# Antibody Fv variants against a Trichoderma ABM domain-containing protein

The binder covered a largely helical surface of a Trichoderma ABM domain-containing protein, along with neighboring loops and strand residues. Every structure and binding outcome here was computed rather than measured.

Target: MSTSEAIHQCVFIYPKPDKLDQVRQIFKQLADAAQADEPGSLVWAVHERDISAGEPMIVVWEIYENAAARLAHRQNPVHVKLVRVLTEDGLFARPVEIMPLNHLAGSLGPGLKKV

Starting Fv: VH: EVQLQESGPSLVKPSQTLSLTCSVTGDSVTSDAWSWIRKFPGNKLEYMGYIAKDGSAYYHPSLKSRISITRDTSKNQYYLQLNSVTTEDTATYYCARYLGDYWGQGTSVTVSS VL: DIVLTQSPATLSVTPGDSVSLSCRASQSVDSYLHWYQQKSHESPRLLIKYATQLVSGIPSRFSGSGSGTDFTLSINSVETEDFGMYFCQQSLFTRSTFGGGTKLEIK

The two are predicted to dock like this:
């Protein structure tokens, strides 16, 4: 992939504790849709904070091959529907944070595509 | 058909609390999310915040210390409370469904001594 | 917060002209960008949702384009009823904001 065109970001989500399972399921569905429908979503990996560390938090590590690929992700009907549910249903304890990133170094291991 | 109607005082003194009501018909306040928006003199709109389906509210950061949005499901109404008002809070206040497809007529509020 | 900058602030036209109104976001809002019209003494009216989707009942002379940070509302052959204020709104997640508006007025 070309590092000069690729878009890197992390998105931080803070579910309400009593809504955590619902938010987990939504992000699993988003990840499945990215894998199924979005060849330009090169990395769309969902991680969650260790439950012993305090406030629930989900982080999505996202790499898009270029701006068109990120747009295609954001226009995916599954994405549009689930983002609306996330905002309208009151699932967050505090606002979502989107952190744009620049690639500094590193590479993916040979087995990562099966995560 | 969904209809929204704002009600409340048209004149509030500085340092007092502005309280507005939005009465909703044709939809339930618990089945959608509902917004408050205001328009300042000079035609500038500000999104103040909304109440989500579960009753939790989300606010514009500049208002967070002074604003409260609540609802009463038995009356099918939701409310705006804005504390410690100044003349800069003079505006037309609108209630609206979150999606922006239905709006009240707006209510003009002047903050003046 | 995401700032939406609308330009021009005022656009003076003759009925029958075709026009484009610009909305630029300080960071990507993807397609979570909506357009409203507000005429004097009326409530805002949703015209375009999600950047490009014409709302039912809105005349087909209105269209929206763009994604990410640069968005355009186009009006083909402006009619006398179209004069008024136009606002863009982003609704990405929980911190929605409006642009400063464009006044469309008769020349």

Numbering runs sequentially along each chain. Binder residues are marked heavy or light; all others belong to the target.

At the start, the heavy chain lay over Thr87, Glu88 and Asp89 and reached Lys16 and Lys19. The light chain spanned Arg70, Arg74, Val83 and Val96.

## Heavy Asp32His + light Ser31Gly + light Leu33Ile

Predicted binding after these changes improved greatly. Heavy Asp32 had placed a negative charge near Glu88, so the histidine, which grazed Arg84 and Glu88, may have relieved repulsion. Light Gly31 brushed Leu71 instead of Arg74 and Gln75, and light position 33 still made no steady contact. No change could be credited alone; all three were carried forward.

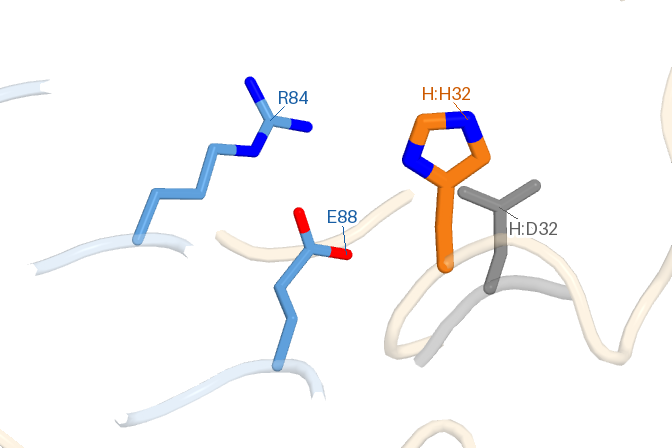
Heavy Asp32His near Arg84 and Glu88, with the old side chain gray, the new one orange and target residues blue. These views use one predicted model apiece and draw its polar contacts as dashes; only those that persist from model to model count as bonds in the text.

## Light Asp30Phe

Light Asp30Phe was predicted to destabilize the complex. The aspartate had formed salt bridges with Arg70 and Arg74, whereas phenylalanine only rested against Arg74. Hydrogen bonds from other light residues to Arg70 and Gln75 also disappeared. An acid probably suited this basic patch better than a bulky ring.

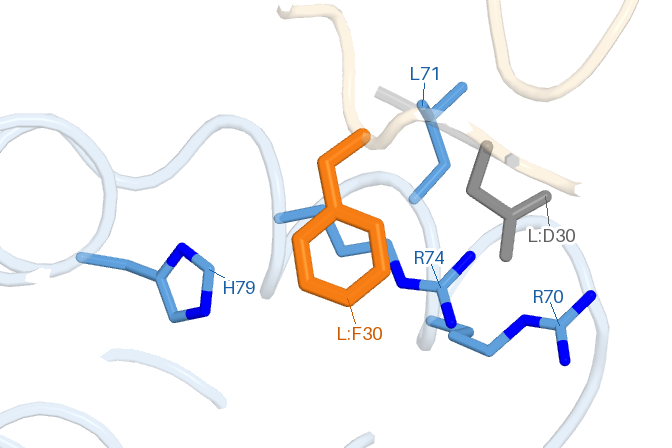
Light Asp30Phe with Arg70, Leu71, Arg74 and His79.

## Heavy His32Tyr

With heavy His32Tyr, modeled binding appeared essentially unaffected. Histidine had only skimmed Arg84 and Glu88, and tyrosine skimmed Glu88, so little contact changed. Histidine stayed.

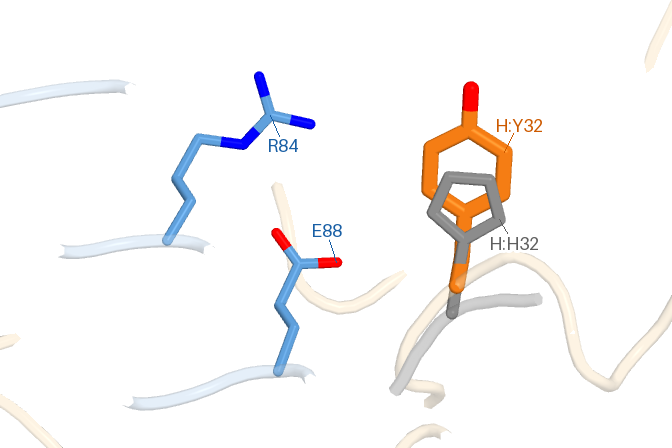
Heavy His32Tyr beside Arg84 and Glu88.

## Light Leu92Ser

The modeled complex suggested that light Leu92Ser tightened binding over the best design so far. Leucine had packed against Ile98, which the smaller, polar serine scarcely reached. The contacts did not explain the gain. The change was kept.

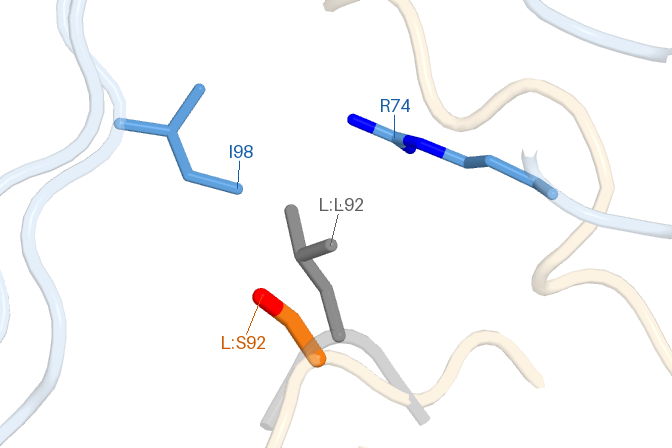
Light Leu92Ser with Arg74 and Ile98.

## Heavy His32Arg + light Gly31Val + light Gln53Arg

Against the best design so far, this variant sharply lowered predicted affinity. Heavy His32 had by now been hydrogen-bonding to Glu88; arginine lost that bond and brought positive charge near Arg84, a plausible penalty. Light Val31 leaned on Arg74, while light Arg53 remained peripheral, near Gln75 and Val80.

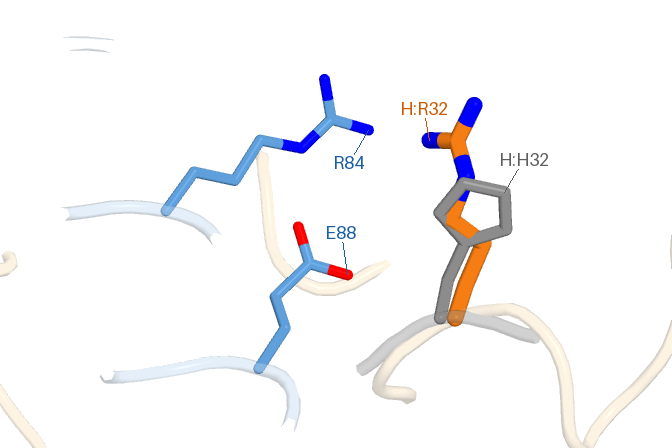
Heavy His32Arg beside Arg84 and Glu88.

## Heavy Lys53Tyr + heavy Tyr98Glu + light Asp30Arg

The computed binding call for this combination was much weaker. No reliable pose emerged, leaving only the old contacts to interpret. Heavy Lys53 had paired with Asp89, heavy Tyr98 had lain against Arg84, Thr87 and Glu88, and light Asp30 had paired with Arg70. The changes probably spoiled charge matching on both chains.

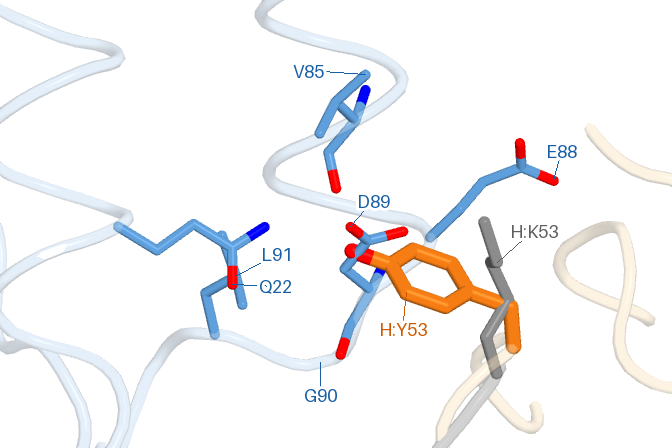
Heavy Lys53Tyr, overlaid on the earlier design's pose, with Glu88, Asp89 and nearby residues.

## Heavy His32Asn + heavy Asp101Ser + light Gly31Ile

Predicted binding deteriorated markedly after these changes. Heavy Asn32 lacked histidine's hydrogen bond to Glu88, and heavy Ser101 gave up the salt bridge to Arg84. Light Ile31 added packing against Arg74, apparently too little to offset the lost polar contacts.

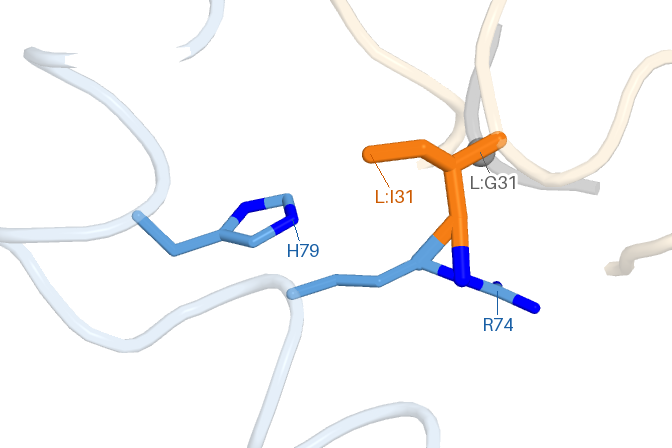
Light Gly31Ile with Arg74 and His79, the old binder overlaid on the new pose.

## Heavy Tyr58His

Heavy Tyr58His strongly destabilized the modeled complex. This CDR-H2 tyrosine had covered Gly90 and hydrogen-bonded to the Phe92 backbone. Histidine, probably too short to reach, held no lasting contact. Heavy Tyr50 also lost its hold on Thr87.

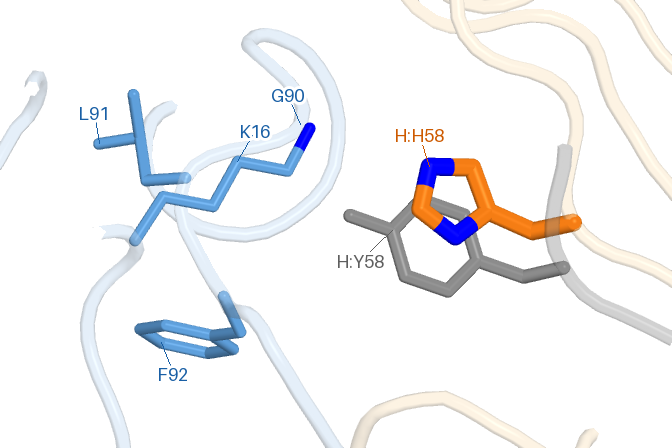
Heavy Tyr58His with Lys16, Gly90, Leu91 and Phe92.

## Heavy His32Asn + light Tyr32Leu + light Thr52Ile

With these changes, predicted binding appeared greatly diminished. Each removed a hydrogen bond: heavy His32 to Glu88, light Tyr32 to His79, and light Thr52 to Gln75. Light Leu32 also lost the ring's packing against Arg74 and merely brushed Val83. Light Ile52 still met Gln75, but had no hydroxyl to offer its amide.

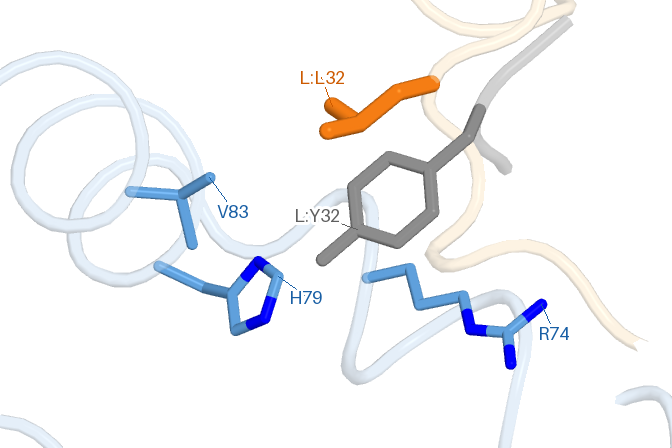
Light Tyr32Leu with Arg74, His79 and Val83.

## Heavy Asp101Glu + light Ser92Pro + light Phe93Lys

The model suggested that this variant loosened binding. Heavy Glu101 preserved the Arg84 salt bridge, and light Pro92 lost only a glancing contact with Ile98. Light Lys93 abandoned the phenylalanine's contacts with Val83, Phe92 and Val96. A charged side chain seemed poorly suited to that hydrophobic patch, though its effect was not isolated.

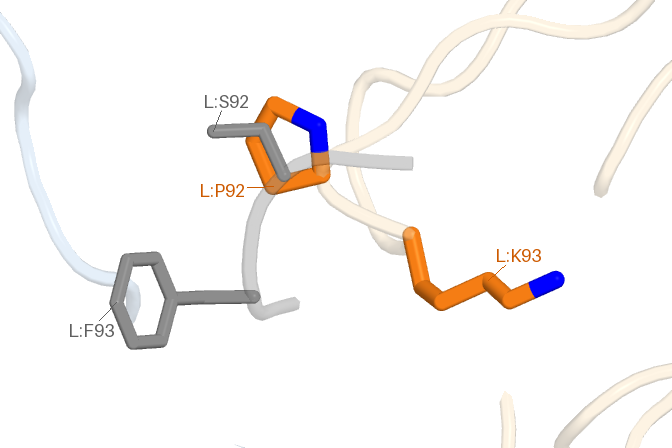
Light Phe93Lys + light Ser92Pro, the old binder overlaid on the new pose.

## Heavy Asp101Thr

Relative to the best design so far, heavy Asp101Thr lowered expected affinity. Neutral threonine could not replace this CDR-H3 salt bridge to Arg84, and the bond from heavy His32 to Glu88 vanished too. The negative charge therefore seemed useful.

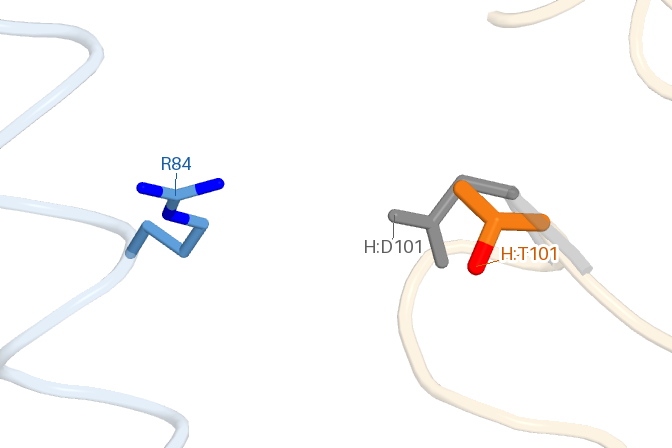
Heavy Asp101Thr beside Arg84.

## Light Val29Gly

For light Val29Gly, the computed call was improved binding, and the change was carried forward. Valine had hardly touched Arg74; now the backbones of light Gly29 and light Gly31 both hydrogen-bonded to it. Light Tyr32 gained packing against Val83, although light Asp30 lost its Arg70 salt bridge. Glycine's flexibility may have let CDR-L1 settle around Arg74.

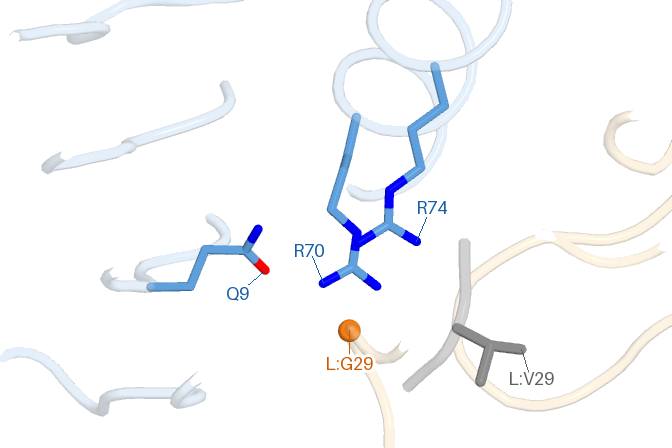
Light Val29Gly with Gln9, Arg70 and Arg74, the old binder overlaid on the new pose.

## Light Gly29Tyr + light Gly31Ile + light Thr94Gln

Modeled binding deteriorated after these changes. Light Tyr29 traded the backbone bond to Arg74 for packing against Ile98 and Pro100, while light Ile31 kept its own bond. Light Gln94 exchanged Phe92 packing for a hydrogen bond to the Val96 backbone. Heavy-chain contacts with Glu88 and Phe92 were lost, suggesting that local gains came at a cost elsewhere.

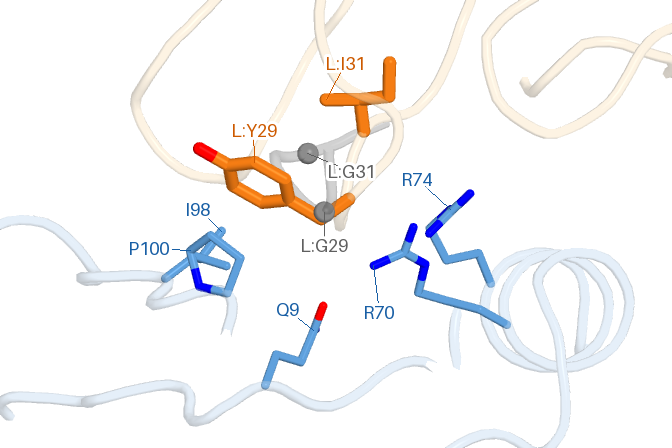
Light Gly29Tyr + light Gly31Ile with Arg70, Arg74, Ile98 and Pro100.

## Heavy His32Ile

Heavy His32Ile was predicted to destabilize the complex severely. Histidine had by this stage bonded to both Arg84 and Glu88. Isoleucine only pressed against Glu88, and the backbone bond from heavy Ala33 to that residue disappeared. Unlike histidine or the tyrosine tolerated earlier, it offered these charged neighbors no polar group, which may explain the loss.

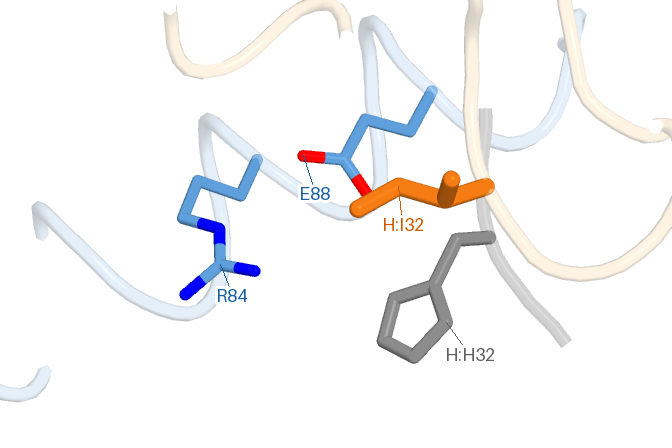
Heavy His32Ile beside Arg84 and Glu88.

## Heavy Tyr50Leu + heavy Tyr58Phe + heavy Tyr98Gln

With these tyrosines replaced, predicted binding appeared diminished. Heavy Leu50 lost the hydrogen bond to the Thr87 backbone. Heavy Phe58 still covered Gly90 but, lacking a hydroxyl, no longer bonded to the Gly90 and Phe92 backbones. Heavy Gln98 replaced some ring packing with hydrogen bonds to Arg84 and Glu88, apparently without making up the difference.

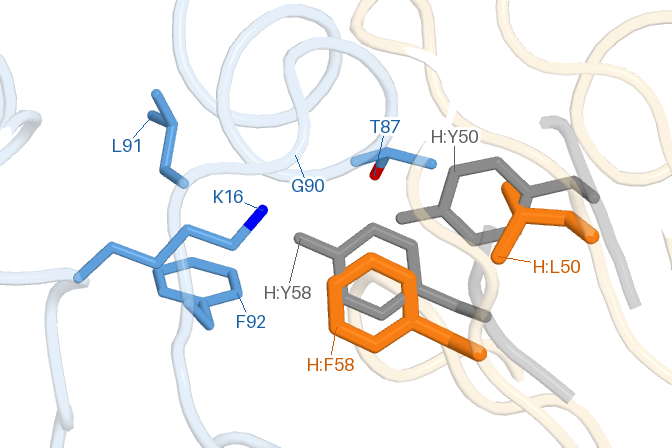
Heavy Tyr58Phe + heavy Tyr50Leu with Thr87, Gly90 and Phe92.

## The resulting design

The best design overall carried heavy Asp32His + light Val29Gly + light Ser31Gly + light Leu33Ile + light Leu92Ser. It was predicted to bind far better than the start, with a confidently modeled interface.

Final Fv: VH: EVQLQESGPSLVKPSQTLSLTCSVTGDSVTSHAWSWIRKFPGNKLEYMGYIAKDGSAYYHPSLKSRISITRDTSKNQYYLQLNSVTTEDTATYYCARYLGDYWGQGTSVTVSS VL: DIVLTQSPATLSVTPGDSVSLSCRASQSGDGYIHWYQQKSHESPRLLIKYATQLVSGIPSRFSGSGSGTDFTLSINSVETEDFGMYFCQQSSFTRSTFGGGTKLEIK

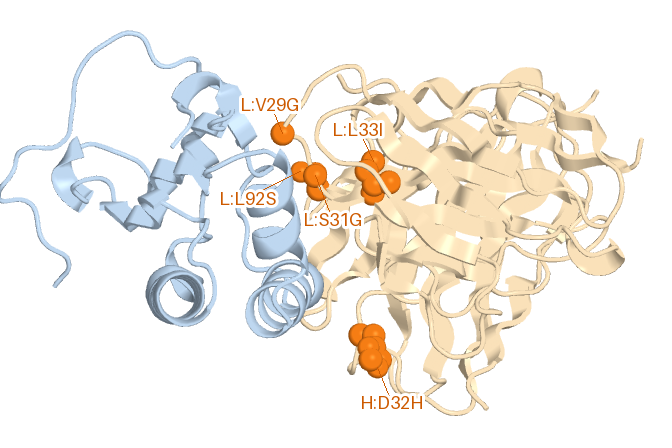
The final complex, with the target pale blue, the binder pale orange and side chains changed from the start as orange spheres.

## What this target wants from a binder

Around Arg84, Glu88 and Asp89, the predictions favored polar complementarity: histidine at heavy 32, with tyrosine comparable in an earlier design, and an acid at heavy 101. Heavy Lys53 and heavy Tyr98 also carried contacts there, though neither was changed alone. Along the backbone from Thr87 to Phe92, the models favored tyrosines at heavy 58 and, less directly, heavy 50.

Around Arg74, they favored a compact CDR-L1, with glycine at light 29 and aspartate over phenylalanine at light 30. Support for light Gly31, light Tyr32 beside His79, and light Phe93 on the hydrophobic patch came only from combined changes. Serine was preferred to leucine at light 92, for unclear reasons.

The predictions argued against isoleucine at heavy 32, histidine at heavy 58 and removing the charge at heavy 101. More tentatively, they disfavored new like-charge pairings, bulk at light 29 and 31, and charge at light 93.